# Substitutions at the interface of a minibinder with a Smg homolog

The binder covers a surface of the gammaproteobacterial protein Smg homolog formed by a loop and adjoining helices, where hydrophobic side chains lie among charged and polar ones.

Target sequence: MKENVLDILMYLFEHCLDSDNGAMPDEKALRDHLDSAGFHNQEVDKAFNWLEDLSNARESGFSRPVSGRSIRVYGSQEVAKMDAECRGFIMFLEQAGVLDPEARELVIDRAMALETEEIDLPQLKWVILMVLFNQPGHEAAYAWMEDLIFDEISDHLH

Starting minibinder, 79 residues: MNYEEILIKEKEDYLRLKLDDYYVELFFSEQFKRYILDIEDEDGNVYTKLLPPNLDYDEAIDEMYETFEDFEEYIEEQR

A model of the two together, with the target as the first chain:
Amino acid sequence: MKENVLDILMYLFEHCLDSDNGAMPDEKALRDHLDSAGFHNQEVDKAFNWLEDLSNARESGFSRPVSGRSIRVYGSQEVAKMDAECRGFIMFLEQAGVLDPEARELVIDRAMALETEEIDLPQLKWVILMVLFNQPGHEAAYAWMEDLIFDEISDHLH
Amino acid sequence: MNYEEILIKEKEDYLRLKLDDYYVELFFSEQFKRYILDIEDEDGNVYTKLLPPNLDYDEAIDEMYETFEDFEEYIEEQR
Repeated sequence: MKENVLDILMYLFEHCLDSDNGAMPDEKALRDHLDSAGFHNQEVDKAFNWLEDLSNARESGFSRPVSGRSIRVYGSQEVAKMDAECRGFIMFLEQAGVLDPEARELVIDRAMALETEEIDLPQLKWVILMVLFNQPGHEAAYAWMEDLIFDEISDHLH
Repeated sequence: MNYEEILIKEKEDYLRLKLDDYYVELFFSEQFKRYILDIEDEDGNVYTKLLPPNLDYDEAIDEMYETFEDFEEYIEEQR
């Protein structure tokens, strides 16, 4: 699963985005960075399309009607994409107040939009981080996720 | 609630049952240090729950049955 959309997103978060400014860098500058790093234009286009679809979903009030239902049942295609630990982590974050039901559904939607047949927990964490990125009202959740992800990357514990 | 129950498999920190028309699987996740519960229907749809921390196996089994009863009541209300 190399040079796919997720690799580009991870690169952008690690090297190009400055969340302290709160401003998105110019797309041309980002593309120049990615080209310099050796990413192919086709995969770069897919990554920006994935991000554009995320932005559009937020603006249009993405969703299926997600009620205050306490139960989320995953369909067979979602189960094939995300194993029990991935699904459990989403529930953990919702219980902790990191994800509300709308954000949860957006996370699942964005995970399903990746071309890989399966994702693992580290990849899911990056999807979650992207969904929470620069969203009003989600700043504490984003900071919490960012700390969690970067601690795990540097530790590689158990 | 009355439901049919068939034991499929049990080993240390793991249980798989058939409850009515559902397959129910309970296992311990070293990643979360908690039990994870899956309830799967005939079509492969799954409800997953990460159980509360610090449960031992017997407590996790009690939680499994309670969760299944809540799940089944919810599903019956949707029919």

All structures and effects on binding described here come from computation rather than experiment. Each mutant is built from, and compared with, the best design so far, called the template. Residues belong to the binder unless assigned to the target.

## R to Y at position 34

Consider first R34, a strand residue resting against target F92. Tyrosine here is predicted to hurt binding. Its ring only grazes that phenylalanine, suggesting that flexible arginine fits better.

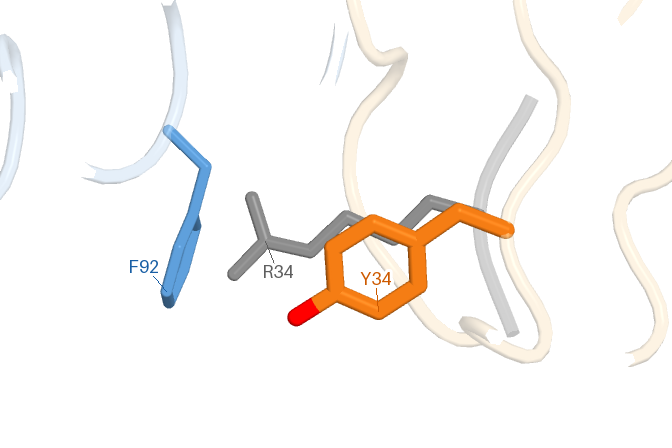
R (gray) to Y (orange) at position 34, with target F92 (blue). Here and below, any dashes link polar atoms that lie close in one sampled model; the text goes by what most predictions agree on, which may be fewer bonds.

## F to L at position 32, Y to S at position 74

Loop residue F32 contacts target E85 and F89, while helical Y74 touches target I71 and hydrogen-bonds to target R69. Introducing both substitutions increases predicted affinity, and this mutant becomes the template. L32 settles against target G88 and F89, Q31 gains a hydrogen bond to target E85, and S74 makes no lasting contact. Leucine may fit the helix more comfortably, although neither substitution is tested alone.

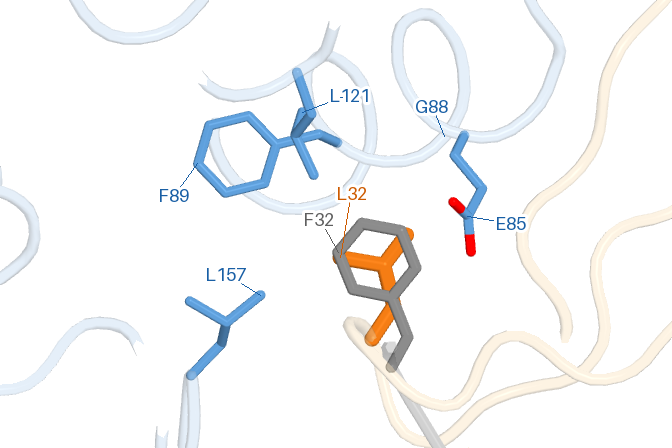
F to L at position 32, with target E85, G88 and F89.

## I to A at position 36, L to F at position 50

On neighboring strands, I36 contacts target A84 and E85, and L50 contacts target M91 and F92. When both are replaced, the modelled complex is far weaker. No reliable binding arrangement emerges, so lost packing at 36 and crowding at 50 remain conjectures.

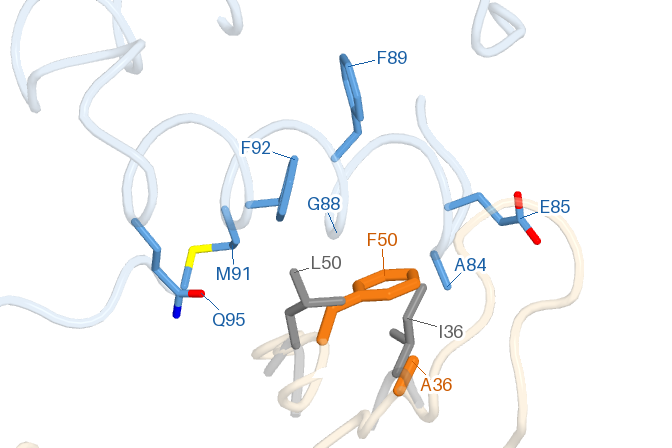
I to A at position 36 and L to F at position 50, with target A84, E85, M91 and F92.

## E to Y at position 30, L to Y at position 32

In the loop, E30 brushes target E85, and L32 lies against target G88 and F89. Following these substitutions, the target is expected to be bound far worse. Y30 makes no stable contact, while Y32 hydrogen-bonds to the backbone of target E85. F27, S29 and Q31 lose interactions with that glutamate, suggesting that the added bulk displaces the loop.

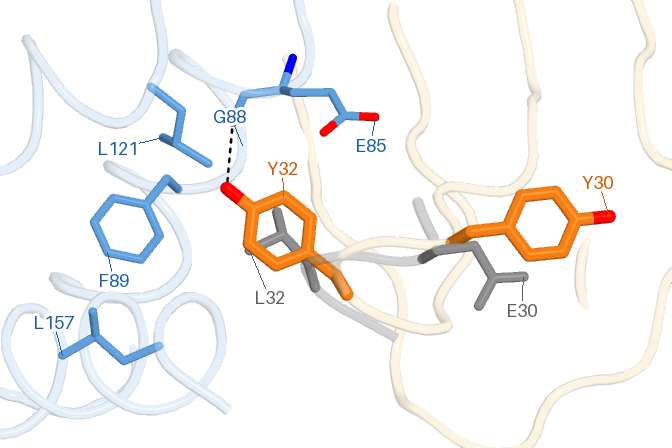
E to Y at position 30 and L to Y at position 32, with target E85, G88 and F89.

## S to A at position 29, E to Q at position 30

Consider next strand residue S29, which hydrogen-bonds to target E85, and E30, which skims it. Replacing them is predicted to hurt binding. Neither new residue holds a contact, and Q31 also loses its bond to target E85. The missing serine hydroxyl is a plausible cause, though not an isolated one.

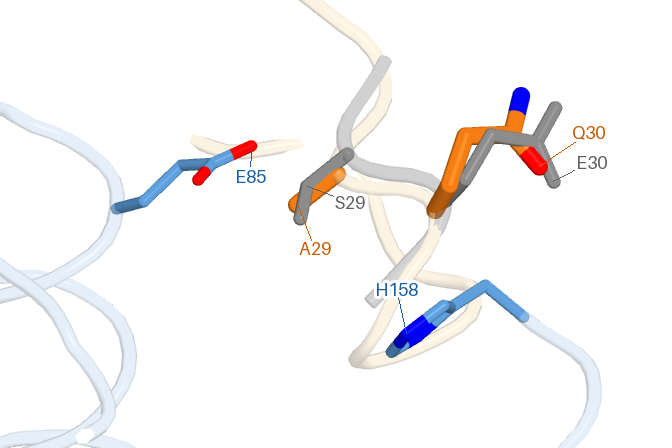
S to A at position 29 and E to Q at position 30, with target E85 and H158.

## L to K at position 50

L50 rests on target M91 and F92. Introducing lysine greatly decreases predicted affinity. The binder can no longer be placed with confidence, probably because a charge is costly to bury against this hydrophobic patch.

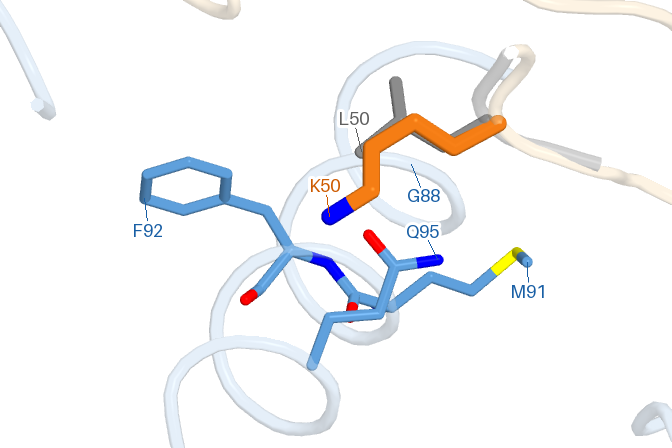
L to K at position 50, overlaid on the template's pose, with target M91 and F92.

## K to R at positions 33 and 49, I to T at position 36, V to K at position 46

K33 contacts target H158, I36 meets target A84 and E85, and K49 grazes target M91. V46 touches target V79 and pairs backbones with target Y74. When all four substitutions are introduced, the modelled complex is about as tight, and the template stays. R33 forms a salt bridge with target D155, but K46 approaches the like charge of target R87, and T36 and R49 make only glancing contacts. Gains and losses may cancel.

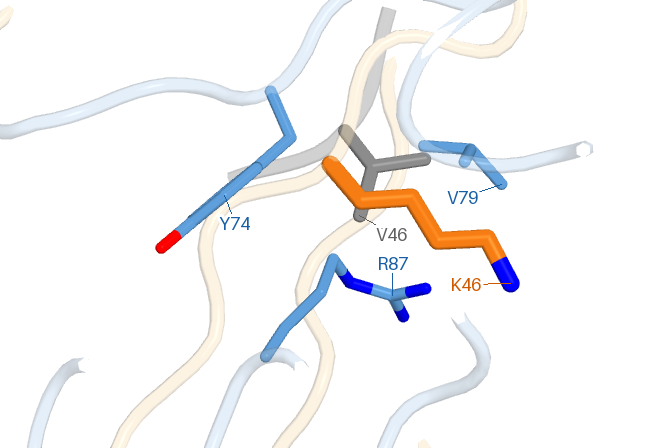
V to K at position 46, with target Y74, V79 and R87.

## S to Y at position 29, G to H at position 44, V to I at position 46, L to S at position 50

S29 bonds to target E85, G44 skims target G75, S76 and V79, V46 meets target Y74 and V79, and L50 covers target M91 and F92. Following these substitutions, predicted binding is far worse. S50 hydrogen-bonds to target Q95 but leaves target F92, while Y29 bonds to the backbone of target E85 and Q31 loses its contacts. The new polar interactions apparently cannot repay these losses.

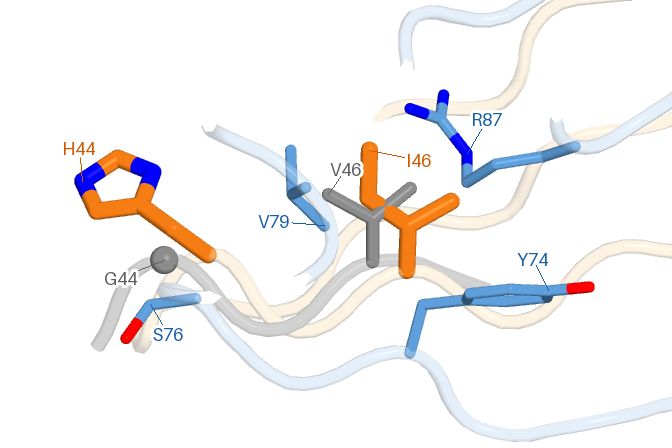
G to H at position 44 and V to I at position 46, with target Y74, S76, V79 and R87.

## L to V at position 32, K to Y at position 49

Take now L32, against target G88 and F89, and K49, at the edge of target M91. Replacing them is predicted to make little difference, so the template is kept. V32 contacts target F89 and F92, and Y49 reaches target I71, perhaps offsetting interactions lost around target E85.

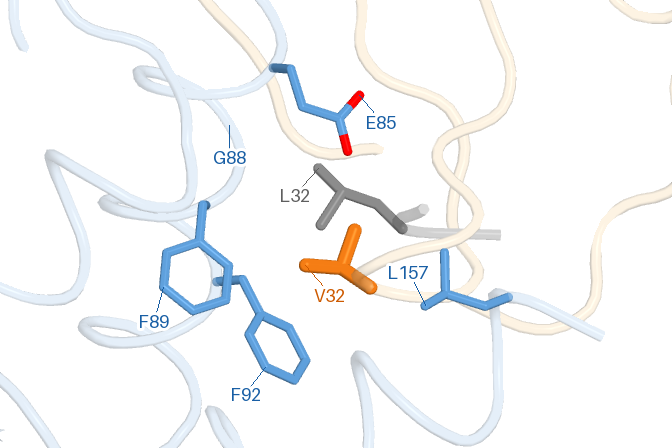
L to V at position 32, with target G88, F89 and F92.

## Q to D at position 31, L to A at position 32, K to D at position 49, L to Q at position 50

Q31 bonds to target E85 and touches target L121, K49 grazes target M91, and the leucines cover target G88, F89, M91 and F92. Introducing these substitutions sharply decreases predicted affinity. D31 puts negative charge beside target E85, A32 loses contact, D49 remains peripheral, and Q50 lays a polar group against target G88 and F92. Repulsion and poorer hydrophobic packing probably combine.

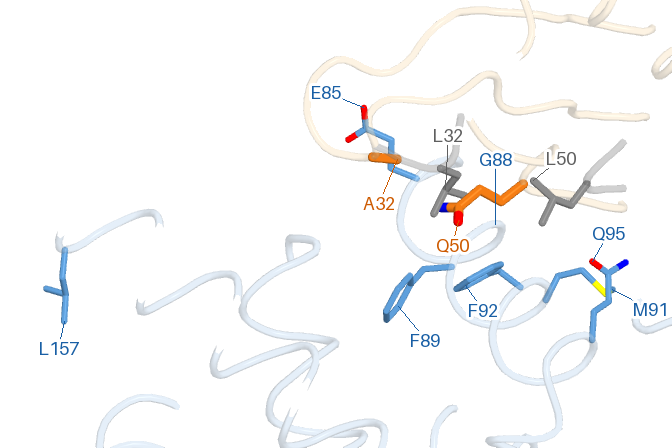
L to A at position 32 and L to Q at position 50, with target G88, F89, M91 and F92.

## V to I at position 46

V46 pairs with the backbone of target Y74 and touches target V79. When isoleucine is introduced, the modelled complex is essentially no tighter or weaker, and the template stands. I46 retains these interactions and also reaches target R87. Backbone pairing may matter more here than the side chain.

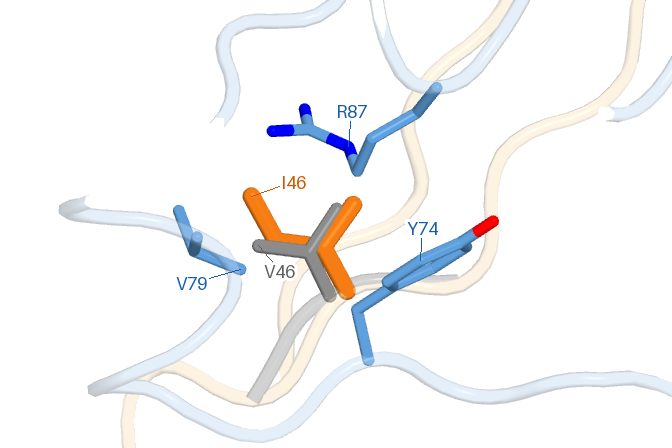
V to I at position 46, with target Y74, V79 and R87.

## Q to V at position 31, R to V at position 34, D to Y at position 38, T to N at position 48

Q31 contacts target E85 and L121, and R34 contacts target F92. Target R87 forms a salt bridge with D38 and a hydrogen bond with T48. Following these substitutions, the target is expected to be bound far worse. No dependable structure results; disrupting the arginine's partners is a possible but unproven cause.

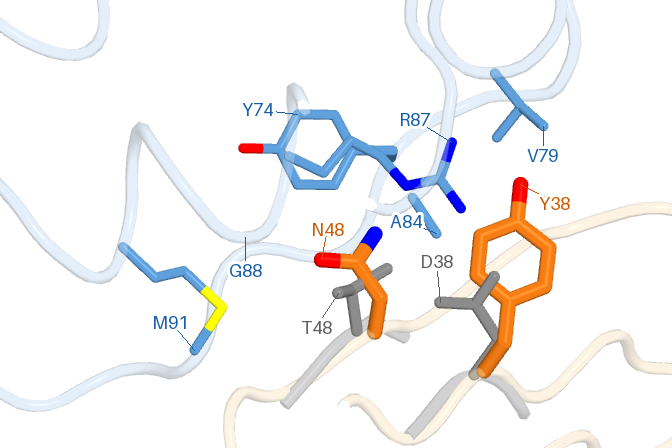
D to Y at position 38 and T to N at position 48, overlaid on the template's pose, with target R87 and its neighbors.

## K to D at position 49

Consider K49 alone, which only brushes target M91. Aspartate is predicted to help binding and enters the template. D49 itself remains marginal, but R34 and the L50 backbone gain hydrogen bonds to target Q95, suggesting an indirect benefit. Its companions in the earlier fourfold mutant probably masked this effect.

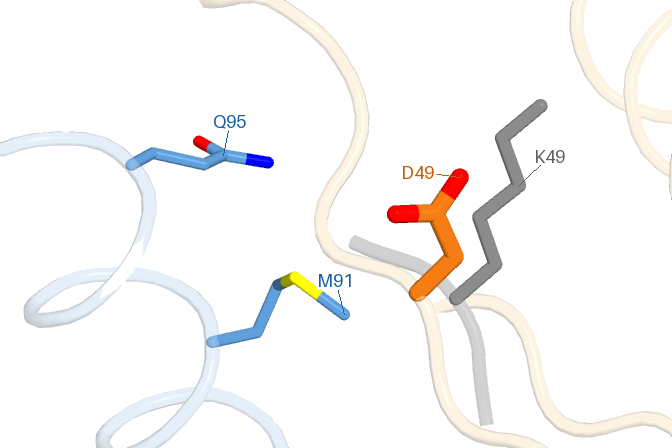
K to D at position 49, with target M91 and Q95.

## Q to L at position 31, I to F at position 36, D to E at positions 38 and 70

Q31 contacts target E85 and L121, I36 meets target A84 and E85, D38 pairs with target R87, and helical D70 has no regular partner. When all are replaced, the modelled complex is far weaker. Its geometry is uncertain, but larger side chains at 36 and 38 might crowd the target helix.

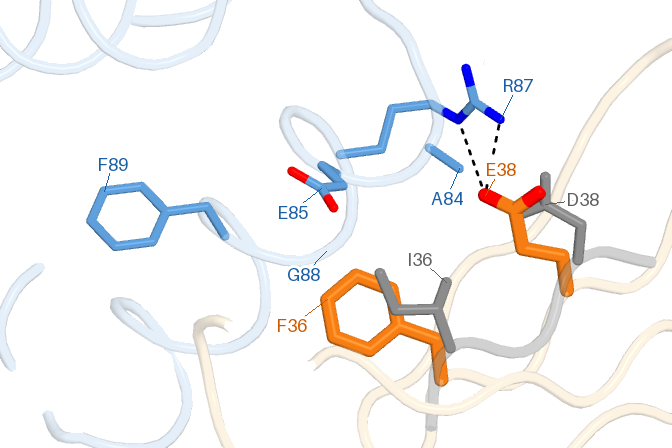
I to F at position 36 and D to E at position 38, with target A84, E85 and R87.

## R to Q at position 79

The terminal R79 makes no persistent contact. Following its replacement, the target is expected to be bound about as well as by the template, which is retained. Q79 is similarly unengaged, which likely explains the result.

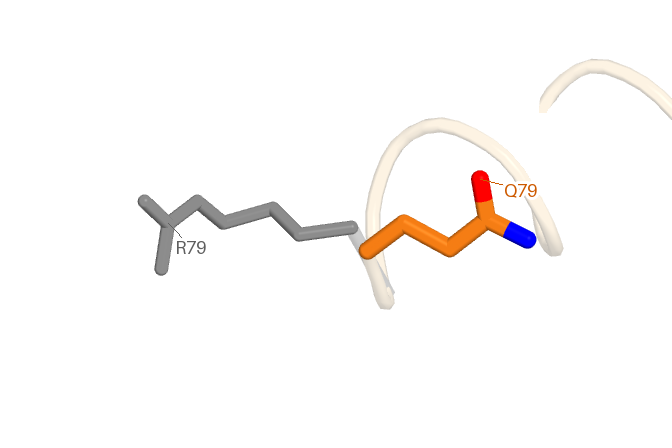
R to Q at position 79, with no target residue near enough to draw.

## F to W at position 27, Q to I at position 31, I to Q at position 36, I to Y at position 75

Take F27 and I36, both against target A84 and E85, Q31, against target E85 and L121, and the unengaged helical I75. Replacing them is predicted to help binding, giving a new template. W27 rests on target A84, Q36 hydrogen-bonds to that residue's backbone, I31 touches target E85, and Y75 covers target I71 and V73. L32 also reaches target F92, and N45 bonds to the backbone of target S76. Together these gains seem to outweigh the lost hydrogen bonds to target E85.

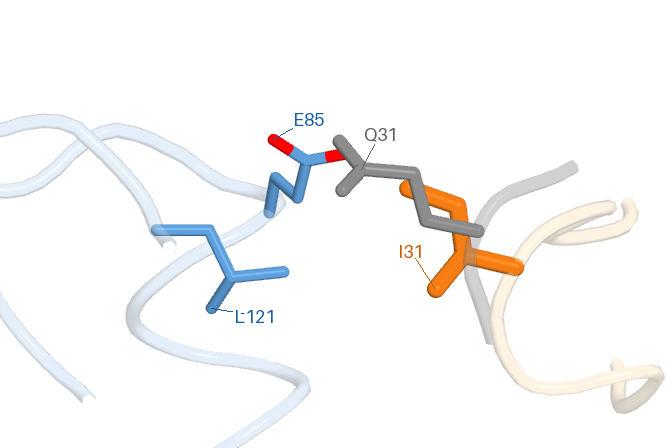
Q to I at position 31, with target E85 and L121.

## What the target asks of a binder

This last mutant is the best overall, with a confidently modelled interface and far better predicted binding than the starting design. It carries W27, I31, L32, Q36, D49, S74 and Y75.

Final sequence: MNYEEILIKEKEDYLRLKLDDYYVELWFSEILKRYQLDIEDEDGNVYTDLLPPNLDYDEAIDEMYETFEDFEESYEEQR

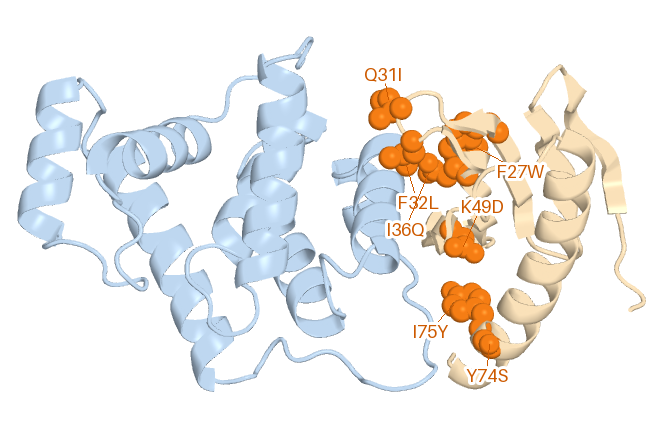
The final complex, with the target pale blue, the binder pale orange and the substituted side chains as orange spheres.

The predictions favor hydrophobic cover for target G88, F89, M91 and F92, supplied by leucines at 32 and 50. They also favor retaining D38 and T48 as partners for target R87, although these are only changed alongside other positions. Position 46 pairs backbones with target Y74 and accepts valine or isoleucine. Arginine is preferred to tyrosine at 34, and aspartate to lysine at 49, a combination accompanied by hydrogen bonds to target Q95. Aromatics at 27 and 75, isoleucine at 31 and glutamine at 36 are supported as a group.

The clearest thing to avoid is lysine at 50, and every mutant that replaces this leucine fares far worse. More tentatively, the predictions disfavor paired tyrosines at 30 and 32, negative charge beside target E85, and alanine or phenylalanine at 36.